# Side-chain changes in a minibinder against a response regulatory domain

A surface that mixes nonpolar side chains with carboxylates poses a double problem. A partner gains by shielding the nonpolar groups from water, but pays for any charge it buries without compensation. The target here, a response regulatory domain-containing protein, presented such a site: a helix bearing leucine, valine, methionine and alanine, with acidic residues at both ends of the patch.

Target sequence: MTSPSTILVVEDEPLVSMALVDDLETEGFVVIETANAAQAVKILETRSDIRIIITDVDMPGTMDGLMLAAAVADRWPPIRIIVVSGHRSVDITDIPDGSVFYSKPYRSAEIIETMNEMLA

Starting sequence of the 88-residue minibinder: SSPFERHIIMLRESLVELAAGEGQKEAAEEIASRIVAVAEEDGKLTLKEVLSYYEELQKSLSGASERLKGQIRFFMNHLIRKAKEAEQ

Computed backbone of the complex, before any changes:
């Protein structure tokens, strides 16, 4: 009955993404890695099984992670949102209601605990 | 082989590609090949070996960008944590 939850990770730094995905897969999640917001939107438009998006807000490109988080909240409201940043702070009012923020360097265990609460 | 061997091989591939973008491909290939060879020779990666590899990476790529150095630090801290957990 229970299938593993599918998580979308959006991170443009490959070594950072690799470390997080390793911990998530160890915990039994199915993880889809993307390097930017455009790739993430394509995945979201083609899949209905994504439960959580974890996105870096400091991504280069025409759409940053904050714009991506807003788009997800607007277009795919059941999806829960975790925002990460390497900059000093992100104003909590700049992320969608019910989203959770972590600064880098984060501990994967704390993110995983939040994910389990979101999926409960 | 070691539970960390796959991670070291993947680190090598990512490191070489990222360093090539900064004109440091040859330095990255040299140090990455040494790290993989040592990991394969030992058959097991320990916390001491992970720390030694991190030190060598820092020396060999001291001219790399802060962005690349930050990524290396993030991943190597991840490996250190996994090695500590495996030795408990």

Nothing here rests on measurement; all structures and effects on binding were predicted.

In the starting model, the binder engaged the site with helices 1 and 4. Its M10, L11, L18, F74 and F75 covered the nonpolar patch, and its Q71 reached the backbone of target L15. Binder H7, R67, H78, R81 and K82 met the surrounding acids. Each trial made one change to the parent sequence, meaning the best design up to that point, and was judged against it.

## Trial 1: Q71Y

Consider Q71Y, which was predicted to worsen binding greatly. In helix 4, Q71 had rested against target E13 and L15 and hydrogen-bonded to the L15 backbone. The tyrosine variant could not be placed reliably on the target. Its rigid ring probably could not reproduce the amide's fit, and glutamine was retained.

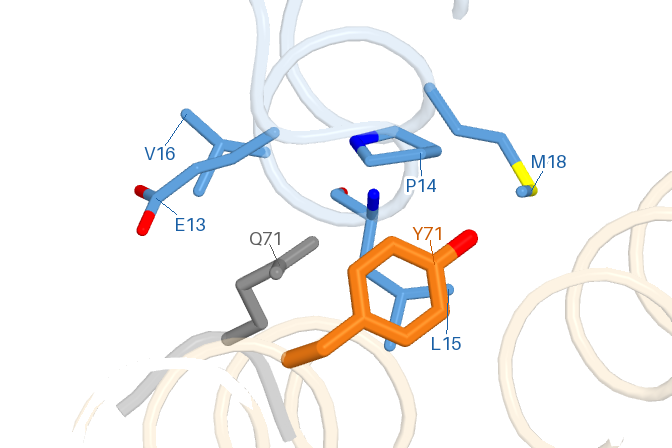
Q71Y laid onto the parent's pose near target E13, P14 and L15, with the old side chain gray, the new one orange and target residues blue. Dashes in these pictures mark polar contacts in a single prediction; the text counts only contacts that most of the models share.

## Trial 2: M10R

With M10R, the modelled association with the target improved. M10, in helix 1, had lain against target M18. Arginine preserved that contact and added a salt bridge to target E33, on a strand. Its hydrocarbon stem apparently stood in for methionine while its charged tip reached a new partner. M10R entered the parent sequence.

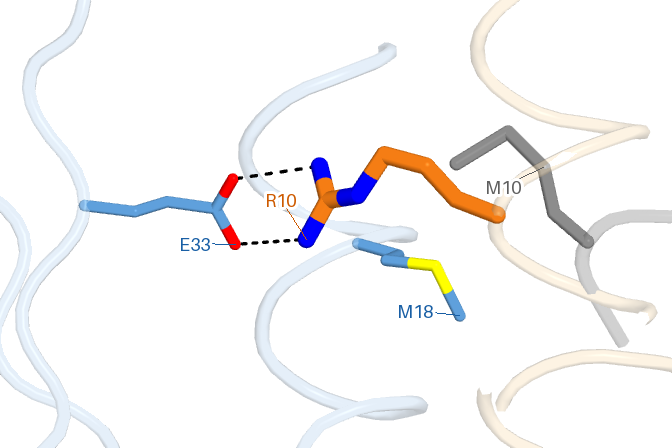
M10R with target M18 and E33.

## Trial 3: H78K

The computed effect of H78K was a large decrease in binding. H78, in helix 4, had contacted target A19 and D22 and formed a hydrogen bond to D22. Lysine gave no dependable model of the complex and was not adopted. A positive charge near the acid seemed a poor substitute for the shape and hydrogen-bonding geometry of the ring.

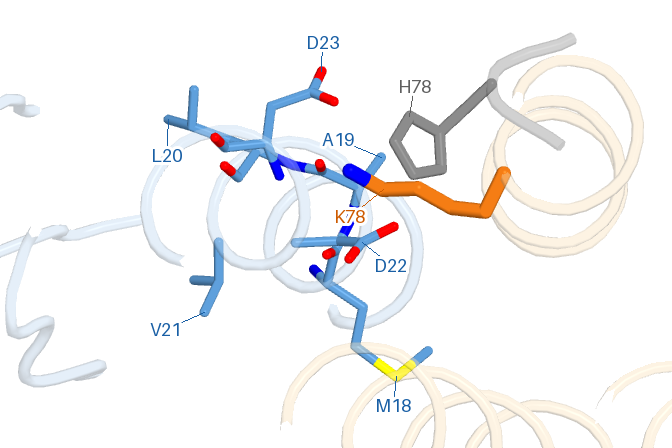
H78K laid onto the parent's pose near target A19, D22 and D23.

## Trial 4: H78E

For the H78E variant, the interface was predicted to bind far worse. Again the bound arrangement was uncertain. A carboxylate could repel target D22, but because lysine had also fared badly, loss of histidine's fit against target A19 and D22 was the likelier common cause. H78 stayed.

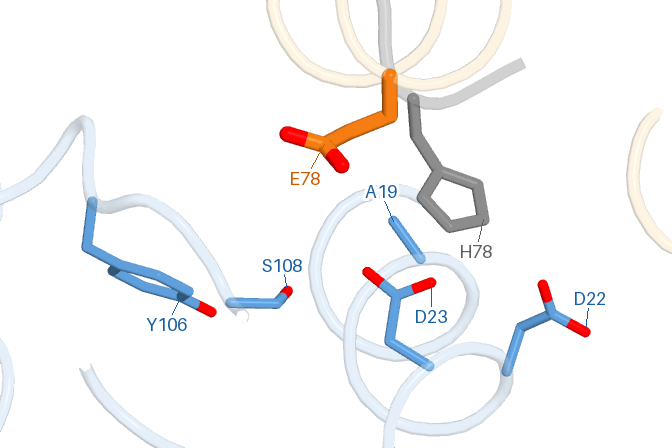
H78E with target A19, D22 and D23.

## Trial 5: R10A

The expected consequence of R10A was weakened binding. Alanine still touched target M18 but could not form the salt bridge to target E33. This supported the inference that arginine's advantage over methionine lay in its charged tip, and R10 was kept.

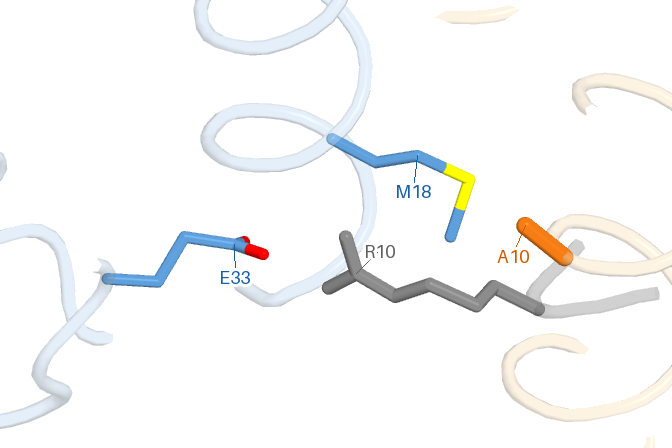
R10A with target M18 and E33.

## Trial 6: F75R

Consider F75R, which sharply worsened computed binding. From helix 4, F75 had covered target L15, M18 and A19, the middle of the nonpolar patch. No trustworthy placement emerged for the variant. Arginine would presumably have had to shed water there with no acid close enough to compensate. Phenylalanine remained.

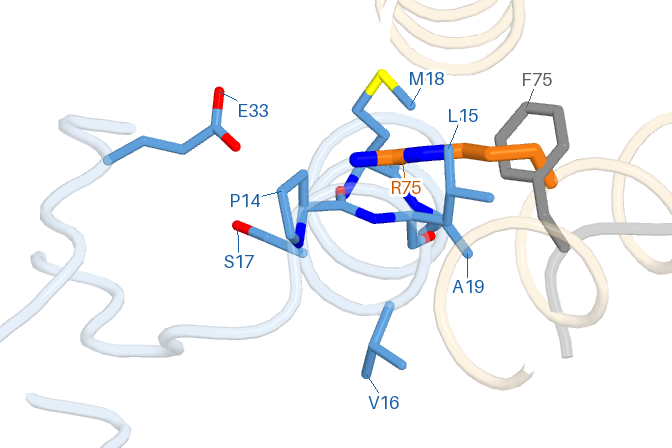
F75R laid onto the parent's pose near target L15, M18 and A19.

## Trial 7: R67H

With R67H, the predicted association deteriorated. R67, in helix 4, had formed salt bridges with D12 and E13 in a target loop. Histidine lay against E13 and hydrogen-bonded to it, but both salt bridges were gone. A shorter, mostly neutral side chain seemed less suited to the paired acids, and R67 stayed.

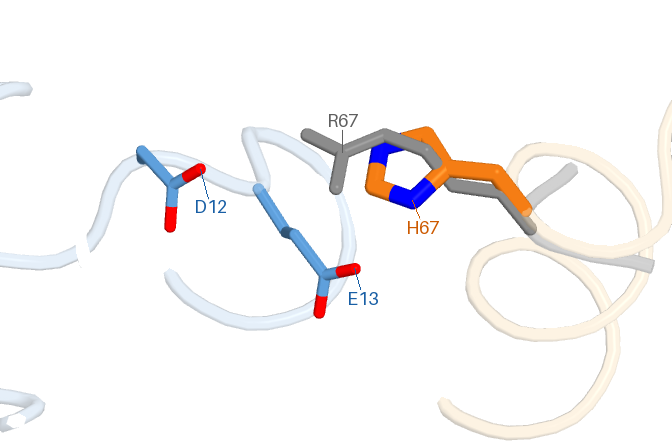
R67H with target D12 and E13.

## Trial 8: Q71R

The modelled effect of Q71R was a steep fall in binding. Although target E13 lay nearby, arginine yielded no reliable complex and was not kept. Its extra length may have ruled out glutamine's hydrogen bond to the target L15 backbone, outweighing any attraction between the charges.

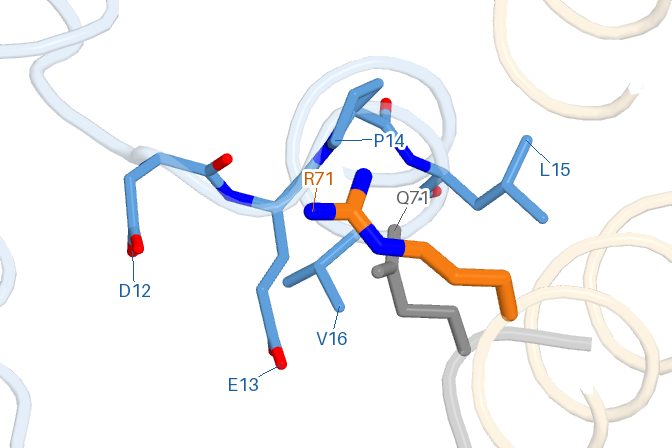
Q71R laid onto the parent's pose near target D12, E13 and L15.

## Trial 9: Q71N

For the Q71N variant, predicted binding was far poorer. Asparagine retained the amide on a chain just one methylene shorter, yet the binder's position on the target became uncertain. This suggested that the amide needed glutamine's reach to meet the backbone of target L15. The parent sequence was unchanged.

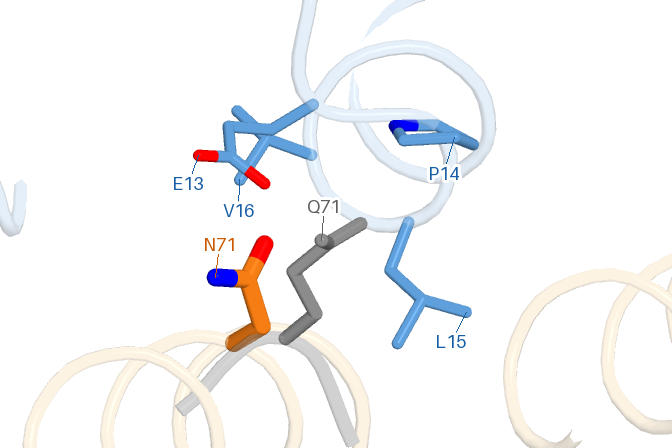
Q71N with target E13, P14, L15 and V16.

## Trial 10: S14R

The computed consequence of S14R was roughly preserved binding. In the parent sequence, S14 of helix 1 only grazed target P14, L15 and M18. Arginine settled against M18 but, unlike R10, formed no salt bridge. That contact alone apparently offered little, and serine was retained.

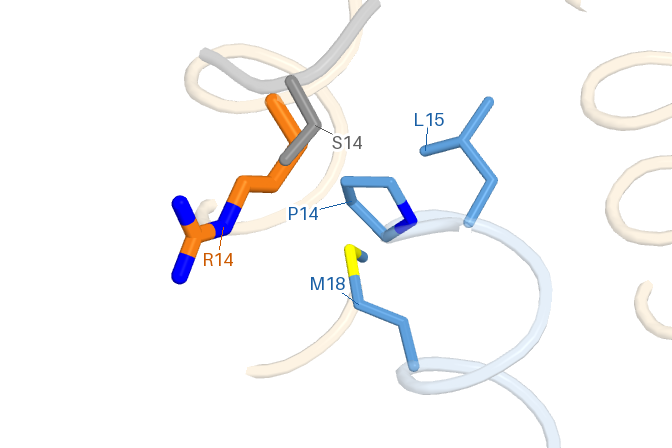
S14R with target P14, L15 and M18.

## Trial 11: R10P

Consider R10P, which was predicted to weaken binding. Proline, like alanine, kept contact with target M18 and lost the salt bridge to target E33. It may also have strained helix 1, since it lacks a backbone NH, but the missing charge could account for both results. R10 stayed.

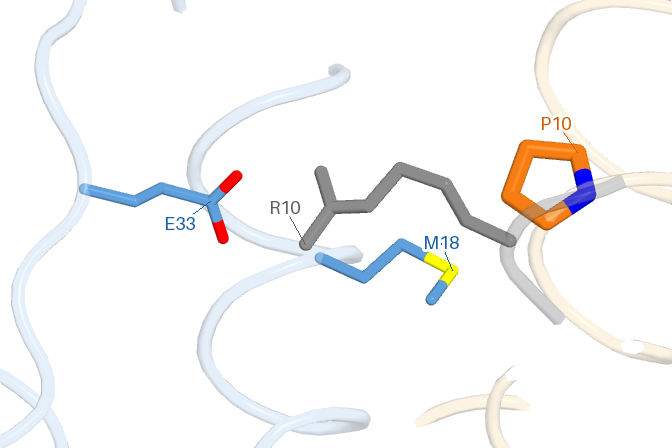
R10P with target M18 and E33.

## Trial 12: Q24L

With Q24L, the computed association improved. Neither glutamine nor leucine at this helix 2 position made a lasting contact with the target, so the interface did not explain the gain. An effect on the binder's own fold was possible but unproven. Q24L joined M10R in the parent sequence.

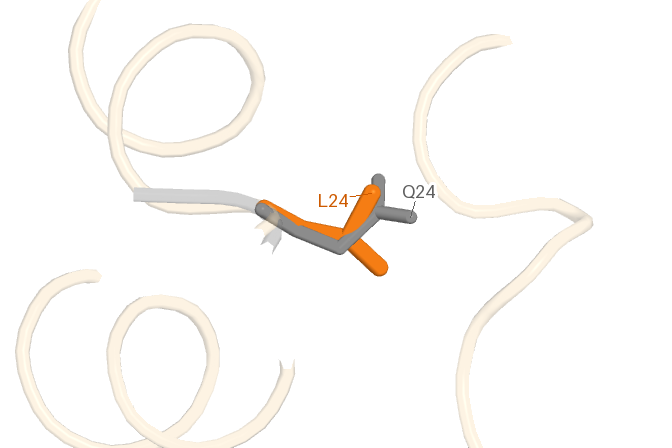
Q24L, with no target residue close enough to be drawn.

## Trial 13: H7L

The predicted effect of H7L was a large increase in binding. In the model of the parent sequence, H7 of helix 1 had touched target V21 and D22 and hydrogen-bonded to target E25. Leucine kept only the contact with D22.

Other contacts shifted too. Binder L11 replaced L18 against target L15, and the salt bridge of binder K82 moved from target D23 to D22. Leucine favors helices and is cheaper to remove from water than histidine, so it may have let the binder seat better, although the contacts alone did not settle the cause. H7L was carried forward.

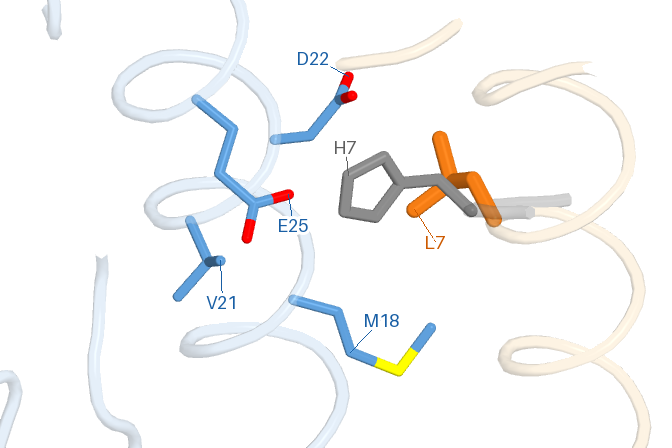
H7L with target M18, V21, D22 and E25.

## Trial 14: F74H

For the F74H variant, the modelled interface bound about as well as before. F74, in helix 4, had contacted target V16, A19 and Y106, whereas histidine touched only V16. The lost contacts apparently contributed little, or were offset by the polar ring's easier solvation. With no clear gain, F74 remained.

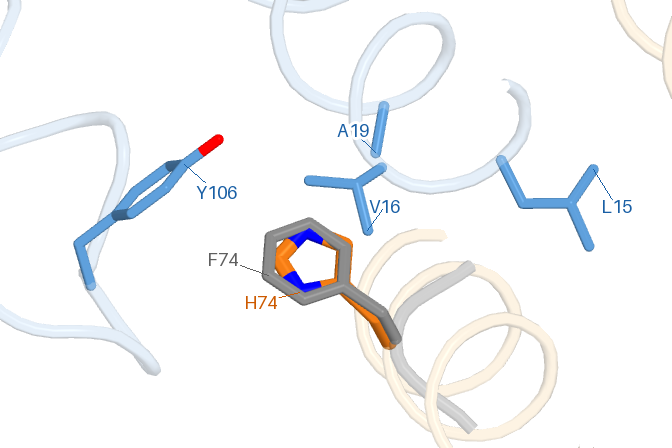
F74H with target V16, A19 and Y106.

## Trial 15: R67K

The expected consequence of R67K was essentially unchanged binding. Lysine kept the salt bridge to target D12 and still lay against target E13, though it no longer paired with that charge. Taken with R67H, this suggested that a long cationic side chain mattered more than bridging both acids. The parent sequence kept R67.

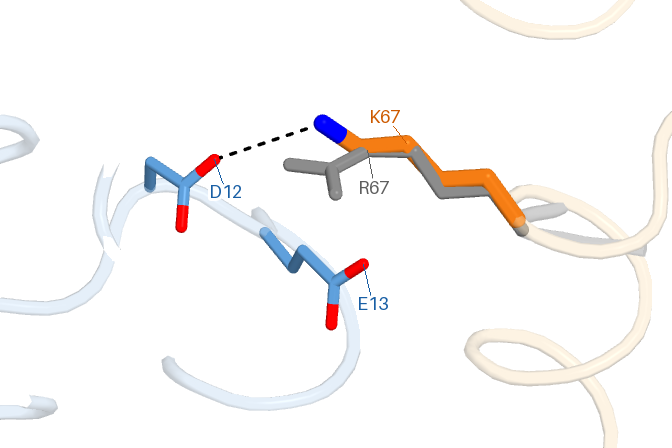
R67K with target D12 and E13.

## Trial 16: Q71W

Consider Q71W, which made predicted binding much worse. Tryptophan still contacted target E13 and L15, but the backbone hydrogen bond disappeared. Binder R67 also lost its packing against E13, and binder L18 replaced L11 against L15. Bulk appeared unable to make up for a well-placed amide, in keeping with the other changes here, and Q71 stayed.

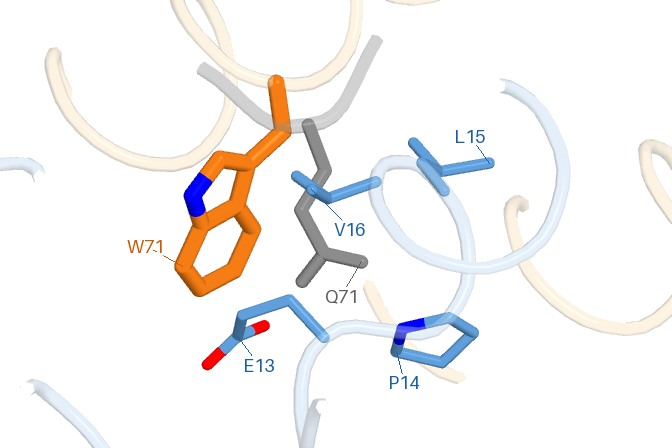
Q71W with target E13, P14, L15 and V16.

## The H7L/M10R/Q24L design

The best design of the series carried H7L/M10R/Q24L. It was predicted to bind far better than the start, and its interface was modelled with confidence.

Final sequence: SSPFERLIIRLRESLVELAAGEGLKEAAEEIASRIVAVAEEDGKLTLKEVLSYYEELQKSLSGASERLKGQIRFFMNHLIRKAKEAEQ

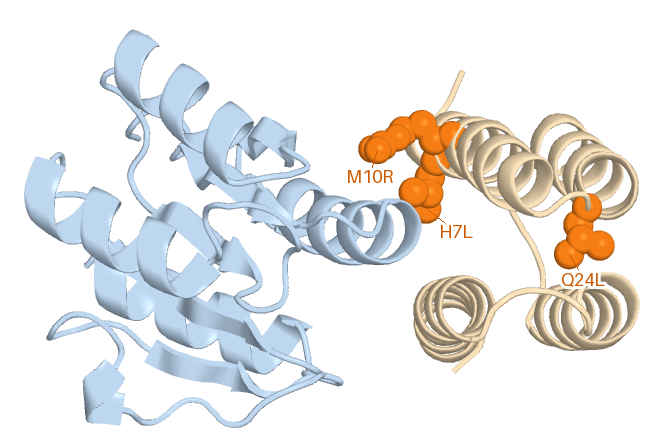
The whole final complex, with the target pale blue, the binder pale orange and the side chains changed by H7L/M10R/Q24L as orange spheres.

## What the target wanted from a binder

The predictions favored a closely fitted core on binder helix 4: glutamine at 71 to hydrogen-bond to the target L15 backbone, phenylalanine at 75 to cover target L15, M18 and A19, and histidine at 78 to meet target D22. Every replacement tried at these positions was very costly, though position 75 was tested only with arginine.

Around that core, they favored long cationic side chains with an acid in reach: arginine at binder position 10 for target E33, and arginine or lysine at 67 for target D12 and E13. Leucine was strongly preferred to histidine at binder position 7, and also helped at 24, away from the interface. Binder positions 14 and 74 each tolerated the one change tried.

The predictions argued against shortening or enlarging binder Q71, placing a charge over the nonpolar patch at 75, exchanging H78 for lysine or glutamate, and removing the positive charge at 10 or 67.